# Editing a nanobody against a Spirosoma ester cyclase

The target is an ester cyclase from Spirosoma validum, or possibly one domain of it.

Target sequence: MSLEENKQFMNSFIEEVINKKNLAAADKLVAEDFIEHLPFPGQGPGREGLKFALNSMFIGFPDMNWTVHEQIAEGERVVTRFSWTGTHQGDFMGIPATNKRVDVWGVVIDVVRDNLFSESRIIMDTIGLLQQVGVMA

Starting nanobody: QVQLVESGGGLVQAGGSLRLSCAASGSTFLIFRMGWYRQAPGKERELVAAILIFTGTTYYADSVKGRFTISRDNAKNTVYLQMNSLKPEDTAVYYCAAITVEQFSEYWGQGTQVTVSS

The predicted pose of the binder on its target:
């Protein structure tokens, strides 16, 4: 795929799987042997691990919404600068719902290979997240 | 960068008590949550209890509420699990875990065996 097609592929994943909360769509978009290089706690290997991690986030923040701010593509890689918002309405890593709203910045490097989301290296402002839910100063 | 060492496991009769300890070392200032998991033979590892380091807020699995208490020594990087009214169903390897603020990195101890005889 072209660099622009790789960017659009990742935007479609964000919208269809994450923003629409449709984990089943990952079966068509994500490689079975998917690799997350910086896994969420409890995230197992592969596509099923990614679905577990996303579901865990949706439980904590049922209204989670990702916004793409910019993208850079080269070769198989797409770098996305994003933010996500949500309301802490469910359990998150053992933190009971606080009803606090969060706005969290992040950057992710994704690999698109064979028309599938194949690898991810994700970083987000986890300190800011903890401060906004009120469990860290 | 964080190391965890569990102690306090052993054999105890049903109805008895044990106290587990987990000492953290290394980059401990990054830890925001410590907790205890357990894994019985043939079962999945489950979260038993957790404590948020910055607030002291605690979490317990329903199966242990009222019987187990997690606590923390503020002067040391150590958490405890006081296990009272033990049942044979509590038999498992108990693992200490810590999660750091930096990307929620997760660290595990080697585990300590708890065996509750009927």
């Amino acid at each position: 795929m072209s660099l622009e097609e790789n960017k659009q592929f990742m935007n479609s994943f964000i919208e269809e799987v994450i923003n629409k909360k449709n984990l089943a769509a990952a079966d068509k978009l994500v490689a079975e042997d998917f690799i997350e290089h910086l896994p969420f706690p409890g995230q197992g290997p592969g596509r099923e691990g990614l679905k577990f991690a996303l579901n865990s986030m949706f439980i904590g923040f049922p209204d989670m919404n990702w916004t793409v701010h910019e993208q850079i593509a080269e070769g198989e890689r797409v770098v996305t600068r994003f933010s996500w918002t949500g309301t802490h309405q469910g359990d998150f890593m053992g933190i009971p719902a606080t009803n606090k709203r969060v706005d969290v910045w992040g950057v992710v490097i994704d690999v698109v290979r064979d028309n599938l989301f194949s690898e991810s290296r994700i970083i987000m402002d986890t300190i800011g997240l903890l401060q906004q839910v009120g469990v860290m100063a | 960068q964080v190391q965890l060492v569990e102690s306090g496991g052993g054999l105890v009769q049903a109805g008895g008590s044990l106290r587990l300890s987990c000492a953290a070392s290394g980059s401990t200032f990054l830890i925001f949550r410590m907790g205890w998991y357990r894994q019985a033979p043939g079962k999945e590892r489950e979260l038993v209890a957790a404590i948020l380091i910055f607030t002291g807020t605690t979490y317990y699995a329903d199966s242990v509420k009222g019987r187990f208490t997690i606590s923390r020594d503020n002067a040391k990087n150590t958490v405890y699990l006081q296990m009272n009214s033990l049942k044979p169903e509590d038999t498992a390897v108990y693992y200490c875990a810590a999660i750091t603020v930096e990307q929620f990195s997760e660290y595990w101890g080697q585990g300590t065996q708890v065996t509750v005889s009927s």

The site is largely hydrophobic. It takes in target loops around Pro41, Met93 and Met136, a strand ending at Met124, and a helix spanning Thr126 to Leu130.

All structures and binding outcomes here are computed, not measured. Each design is made from, and compared with, the best so far, called the reference. Edits are always to the binder, whose loops CDR1 to CDR3 face the target. Numbering is sequential along each chain rather than by an antibody scheme.

## 1. Phe32Asn

Phe32, in CDR1, rests against target Met93 and Leu130. What would you expect from Phe32Asn?

Result: Expect much weaker binding. The model finds no reliable placement for the binder. A small polar amide is probably a poor partner for these greasy side chains.

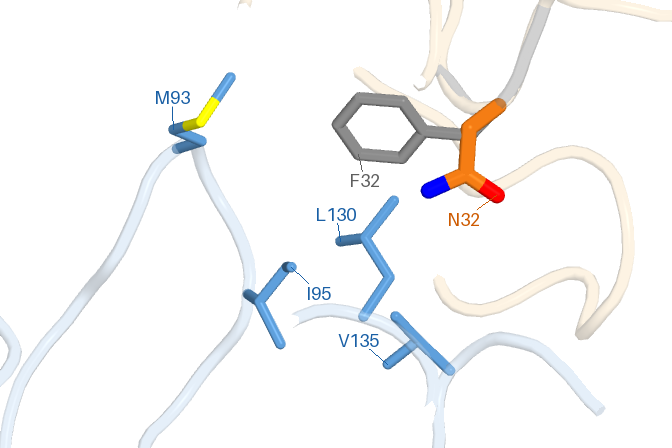
Phe32Asn overlaid on the reference pose near target Met93 and Leu130, with the old side chain gray, the new one orange and target residues blue. In every panel, a dashed line is a polar contact in that particular model; the discussion ignores those that don't recur across predictions.

## 2. Phe54Arg + Val101Ala + Gln103Phe

Phe54, in CDR2, touches target Met136. In CDR3, Val101 contacts target Ile127, Leu130 and Met136, while Gln103 contacts target Ile123 and hydrogen-bonds to the Met124 backbone. Both CDR3 residues bond through their backbones to target Thr126. Would these edits loosen the hold?

Result: No, the predicted hold is about unchanged. Arg54 only grazes the target, Ala101 keeps Met136 as its one packing partner, and Phe103 lies against Ile123 and Met124. Both backbone bonds survive, which may explain the tolerance.

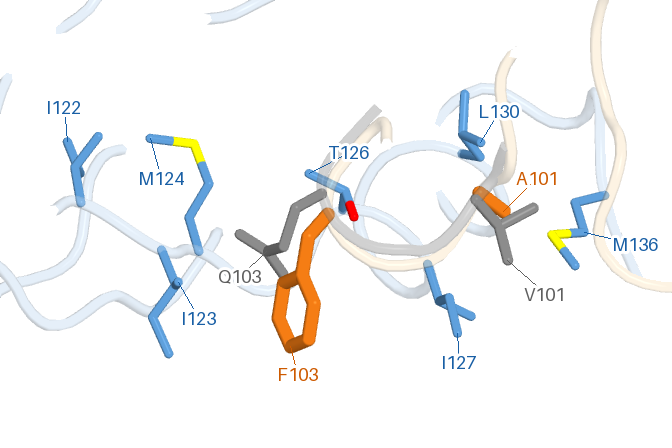
Val101Ala and Gln103Phe beside target Ile123, Met124, Thr126 and Met136.

## 3. Phe104Leu

Phe104, in CDR3, nestles among target Pro41, Phe92, Met93, Thr126, Leu129 and Leu130. How does Phe104Leu look for binding?

Result: Poor; predicted binding deteriorates sharply. Leucine keeps these partners except Leu129, and binder Phe32 loses target Met93. The pocket seems to need the size and flat shape of a phenyl ring.

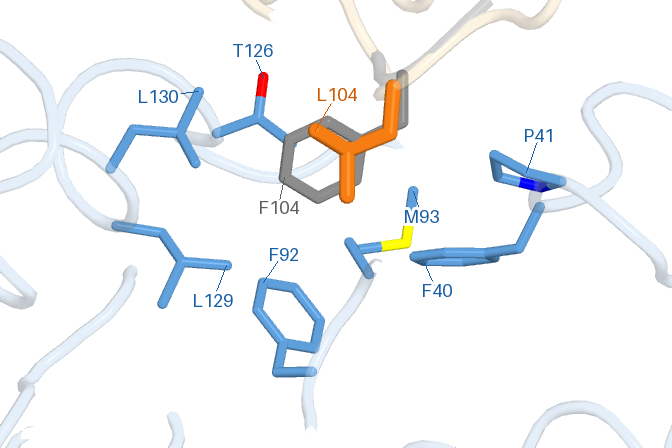
Phe104Leu among target Pro41, Phe92, Met93, Leu129 and Leu130.

## 4. Glu102Asp

Glu102, in CDR3, only brushes target Thr126. After Glu102Asp, does the binder attach better?

Result: No, it is predicted to attach about as before. Aspartate keeps the charge and the faint contact, so little seems to depend on the length of this side chain.

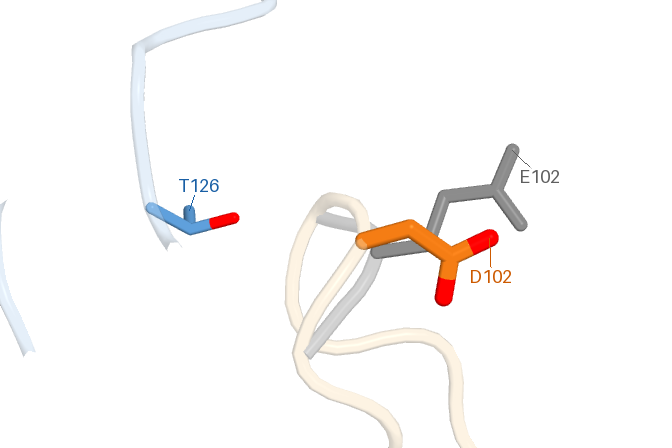
Glu102Asp near target Thr126.

## 5. Phe32Ile

What would you expect if Phe32, lying against target Met93 and Leu130, became isoleucine?

Result: Expect far weaker binding, with no dependable pose. Isoleucine is hydrophobic, so greasiness alone appears insufficient here.

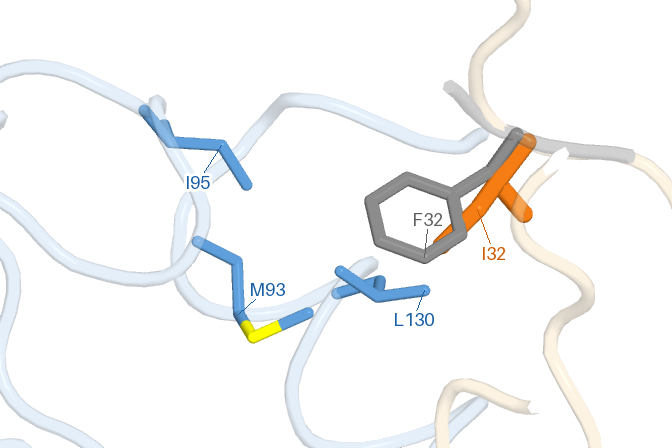
Phe32Ile near target Met93, Ile95 and Leu130.

## 6. Phe54Thr + Tyr59Thr + Gln103Ser

Phe54 touches target Met136, and Tyr59, in CDR2, skims target Gly94. Gln103 engages target Ile123, Met124 and Thr126. Would three smaller, polar residues loosen the hold?

Result: No, the modelled hold is much the same. Thr54 hydrogen-bonds to the target Val135 backbone, Thr59 still skims Gly94, and Ser103 makes only slight contact. The new bond may offset the losses, but the edits cannot be separated.

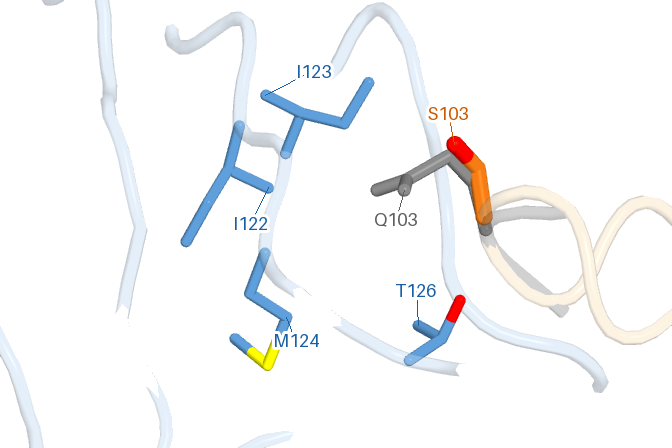
Gln103Ser beside target Ile123, Met124 and Thr126.

## 7. Phe29Ser + Thr55Ile + Val101Gly

Phe29, in CDR1, has no steady target contact. Thr55, in CDR2, touches target Val135. Val101 meets target Ile127, Leu130 and Met136, and its backbone bonds to Thr126. How does this combination look?

Result: Promising; predicted binding improves, and this design becomes the reference, carrying all three edits forward. Ser29 grazes Met136, Ile55 stays against Val135, and Gly101 keeps only the backbone bond. Binder Phe32 gains target Met136, and binder Phe54 gains target Val135. Removing valine may let the surfaces settle closer, though no single edit can be credited.

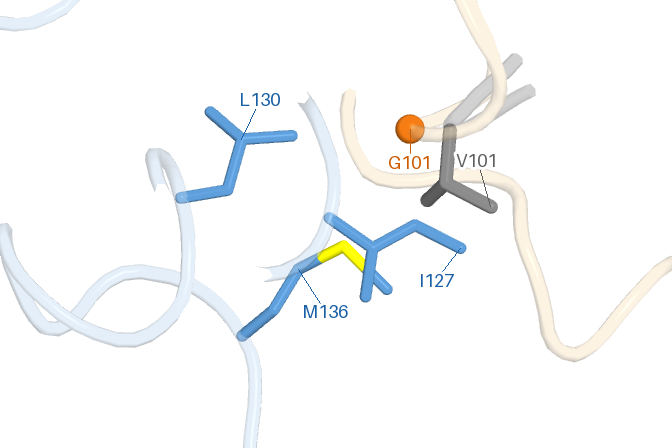
Val101Gly near target Ile127, Leu130 and Met136.

## 8. Phe32Trp + Arg33Asp + Gln103Leu

Phe32 now contacts target Met93, Leu130 and Met136, and its neighbor Arg33 hydrogen-bonds to the Met93 backbone. Gln103 touches target Ile123 and bonds to Met124 and Thr126. Does the binder attach better after these edits?

Result: No, it is predicted to attach far less well, and its placement is uncertain. Tryptophan may be too bulky, and neither aspartate nor leucine offers a side-chain hydrogen-bond donor. Any of these could be responsible.

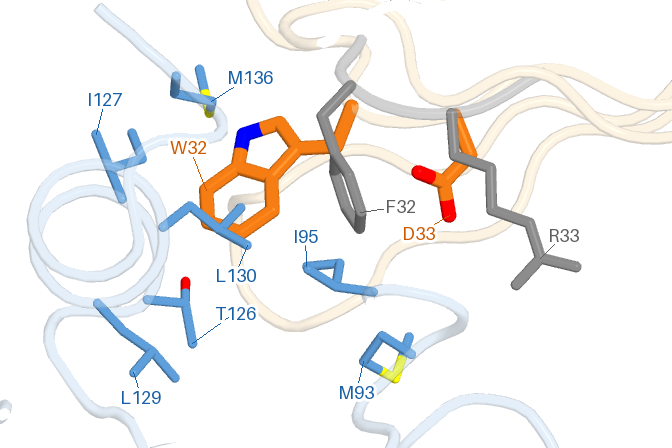
Phe32Trp and Arg33Asp overlaid on the reference pose near target Met93, Leu130 and Met136.

## 9. Phe32Ile + Phe54Met + Phe104Gln

Phe32 lies against target Met93, Leu130 and Met136, and Phe54 against target Val135 and Met136. Phe104 fills its pocket, which now includes target Phe40. What would you expect from replacing all three rings?

Result: Expect much weaker binding, with no trustworthy pose. Phe32Ile alone was damaging earlier, and a polar glutamine probably suits the greasy pocket badly. The effect of Met54 cannot be isolated.

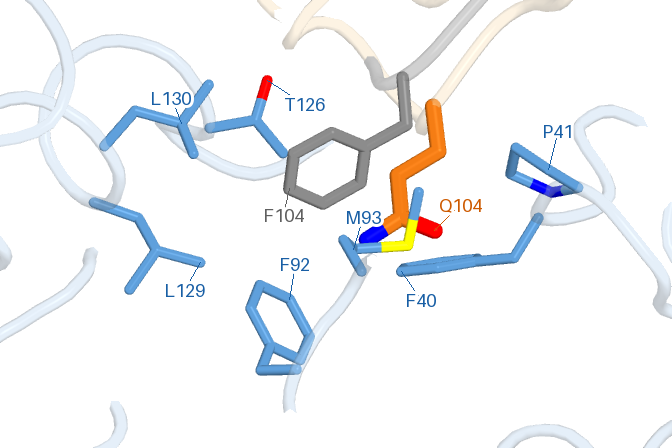
Phe104Gln overlaid on the reference pose among target Phe40, Pro41, Phe92 and Leu130.

## 10. Leu52Ile

Binder Leu52, in CDR2, leans on target Ile95. Would Leu52Ile loosen the hold?

Result: No, the predicted hold is essentially unchanged, so leucine stays. Isoleucine touches target Gly94, Ile95 and Val135, and binder Thr57 reaches target Pro96. The added contacts bring no evident gain, and either aliphatic shape appears to fit.

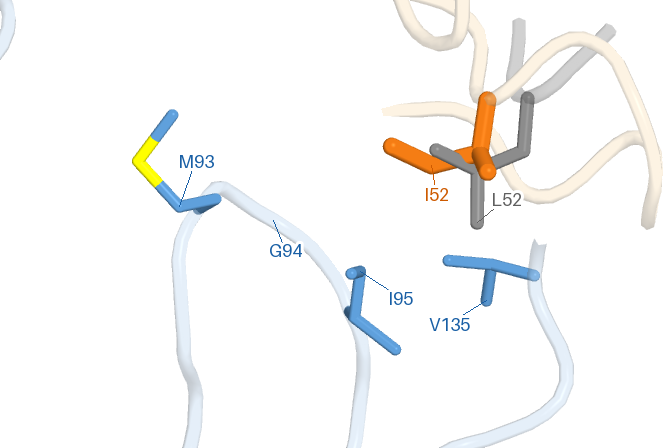
Leu52Ile beside target Gly94, Ile95 and Val135.

## 11. Phe104Tyr

Phe104 is enclosed by target Phe40, Pro41, Phe92, Met93 and the helix. How does adding a hydroxyl to its ring look?

Result: Poor; predicted binding falls steeply, and the model cannot settle on a pose. The pocket probably lacks room or a polar partner for the hydroxyl. Together with the leucine result, this suggests a close fit to phenylalanine.

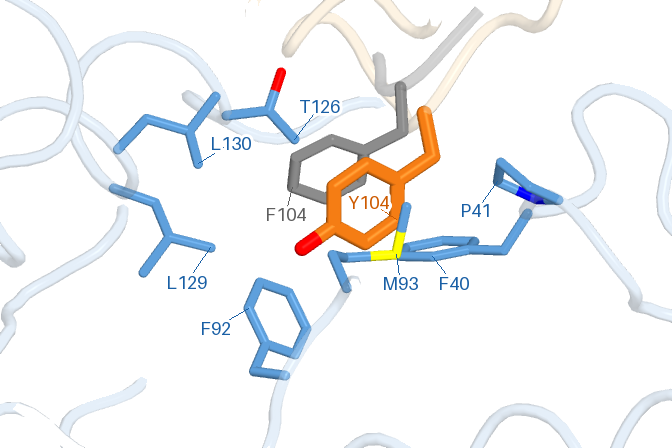
Phe104Tyr overlaid on the reference pose among target Phe40, Pro41, Phe92 and Leu129.

## 12. Phe32Leu

Phe32 bridges target Met93, Leu130 and Met136. With leucine there, does the binder attach better?

Result: No, it is predicted to attach much less well, without a convincing pose. Asparagine, isoleucine and leucine all fare badly, suggesting that the ring's breadth matters. Methionine side chains often lie favorably against aromatic faces.

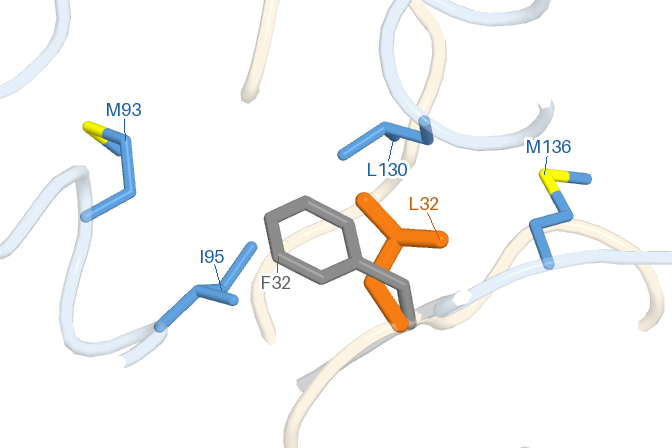
Phe32Leu near target Met93, Leu130 and Met136.

## 13. Arg33Lys

Arg33 hydrogen-bonds to the backbone of target Met93. What would you expect from Arg33Lys?

Result: Expect roughly unchanged binding, so arginine stays. Lysine makes the same bond, although binder Phe104 loses target Leu129. Either long, positive donor seems to serve.

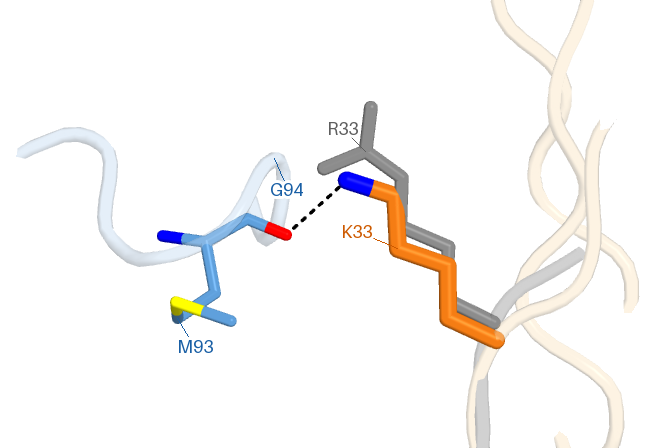
Arg33Lys beside target Met93 and Gly94.

## 14. Phe54Leu

Phe54 rests on target Val135 and Met136. Would Phe54Leu loosen the hold?

Result: No, it is predicted to tighten it, and this design becomes the reference. Leucine keeps both partners, binder Thr57 gains target Pro96, and binder Phe104 loses target Leu129. A smaller hydrophobe may seat CDR2 more comfortably. However, both shifts also appeared in neutral designs, so the contacts do not fully explain the gain.

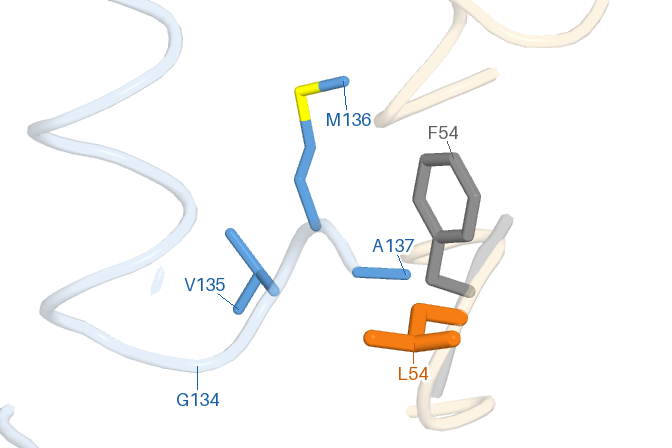
Phe54Leu beside target Val135, Met136 and Ala137.

## 15. Leu54Phe + Gly101Ser + Gln103Gly

Leu54 touches target Val135 and Met136. Gly101 now bonds through its backbone to target Thr126 and the Ile127 backbone. Gln103 engages target Ile123, Met124 and Thr126. How does this set look?

Result: Poor; predicted binding deteriorates greatly. Phe54 and Ser101 both touch Met136, but the Val135 contact and Ile127 bond disappear. Gly103 retains only its backbone bond to Thr126, and binder Phe32 loses Met136. Undoing the leucine gain and thinning the CDR3 hydrogen bonds probably both contribute.

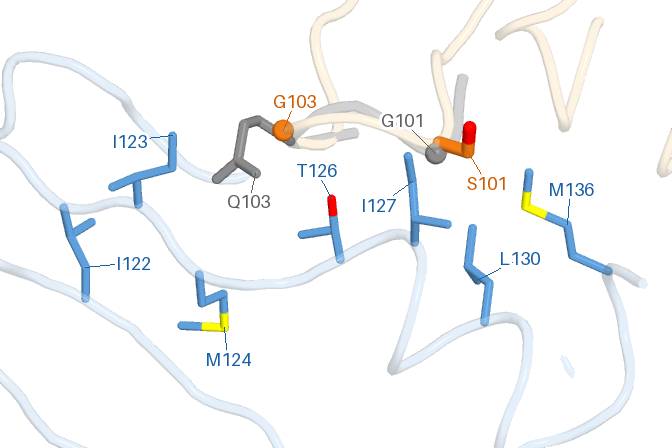
Gly101Ser and Gln103Gly beside target Ile123, Met124, Thr126 and Ile127.

## 16. Leu30Tyr + Arg33Pro + Gly101Val

Leu30, in CDR1, brushes target Ile127 and Met136. Arg33 bonds to target Met93, and Gly101 to target Thr126 and Ile127. Does the binder attach better after these edits?

Result: No, it is predicted to attach far less well, with no reliable placement. Proline cannot donate a hydrogen bond and may distort the backbone beside binder Phe32. It is a likelier cause than valine, which the starting design accommodates, but neither is isolated from Tyr30.

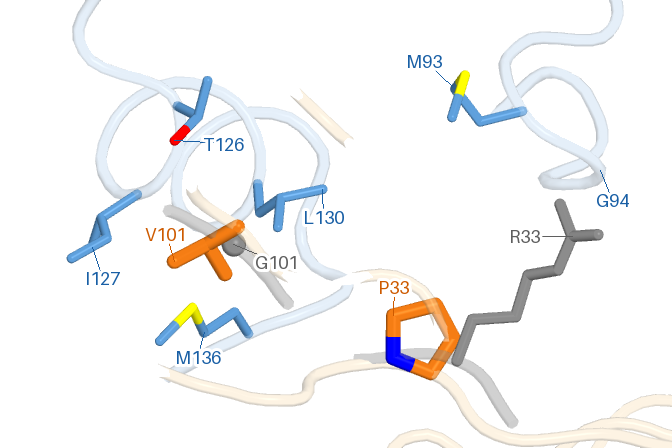
Gly101Val and Arg33Pro overlaid on the reference pose near target Met93, Thr126 and Ile127.

## 17. Gln103Gly

Gln103 lies against target Ile123 and hydrogen-bonds to Thr126 and the Met124 backbone. What would you expect from Gln103Gly alone?

Result: Expect much weaker binding. Gly103 loses those partners and only grazes target Phe52, suggesting a shifted pose. Serine and phenylalanine were tolerated here in earlier combinations, so the cost may reflect glycine's flexibility beside binder Phe104 as well as the lost bonds.

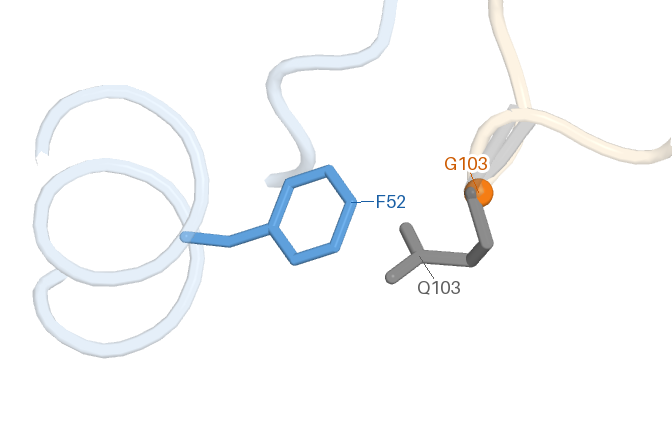
Gln103Gly near target Phe52, with the reference binder overlaid on the new pose.

## 18. Leu54Glu + Gln103Tyr + Glu106Gln

Leu54 touches target Val135 and Met136, and Gln103 engages target Ile123, Met124 and Thr126. Glu106, in CDR3, rests against target Pro41. Would these edits loosen the hold?

Result: Yes, the predicted hold loosens. Glu54 keeps Met136 and bonds to the target Ala137 backbone, but loses Val135. Tyr103 keeps Ile123 and its backbone bond to Thr126 while giving up the other hydrogen bonds. Gln106 only brushes Pro41. These losses probably outweigh the gains, though each edit's share is unknown.

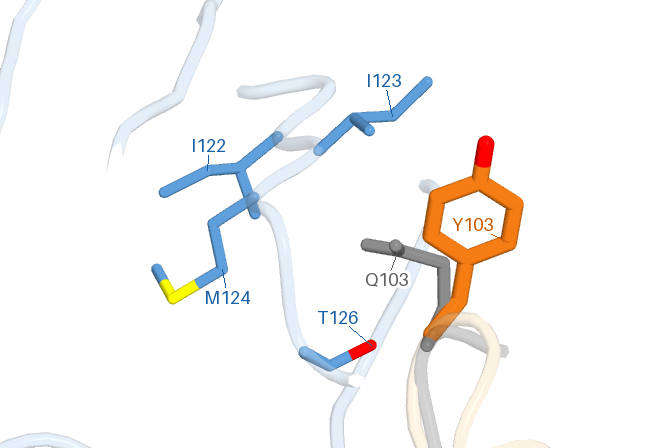
Gln103Tyr beside target Ile123, Met124 and Thr126.

## What this target wants

The best design is number 14, carrying Phe29Ser + Phe54Leu + Thr55Ile + Val101Gly. It is predicted to bind far better than the start, and its interface is modelled with confidence.

Final sequence: QVQLVESGGGLVQAGGSLRLSCAASGSTSLIFRMGWYRQAPGKERELVAAILILIGTTYYADSVKGRFTISRDNAKNTVYLQMNSLKPEDTAVYYCAAITGEQFSEYWGQGTQVTVSS

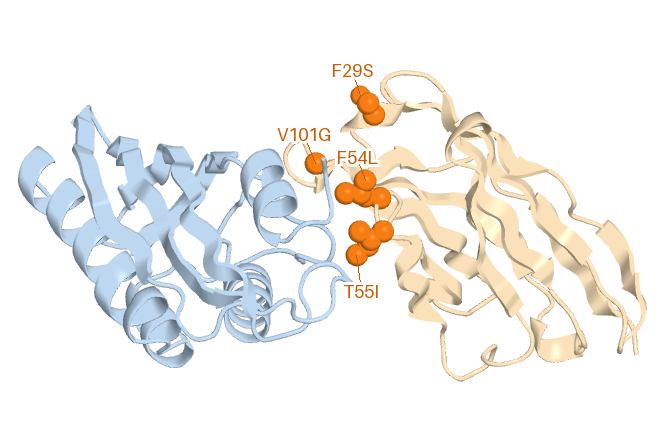
The whole final complex, with the target pale blue, the binder pale orange and the side chains that differ from the start as orange spheres.

The predictions favor two phenylalanine anchors on the binder. Phe32 spans target Met93, Leu130 and Met136, while Phe104 fills the pocket between target Phe40, Pro41, Phe92, Met93 and the helix. Every design replacing either fares far worse, even with a change as conservative as leucine at 32 or tyrosine at 104.

Around these anchors, the predictions favor arginine or lysine at binder position 33, bonding to the target Met93 backbone, and leucine or isoleucine at 52, against target Ile95. At 54, leucine does better than phenylalanine against target Val135 and Met136. In CDR3, they favor backbone bonds to target Thr126, with glutamine at 103 and glycine at 101, although that glycine's benefit appears only alongside Ser29 and Ile55.

They argue against replacing either anchor or placing glycine at 103 and, less certainly, against aspartate or proline at 33.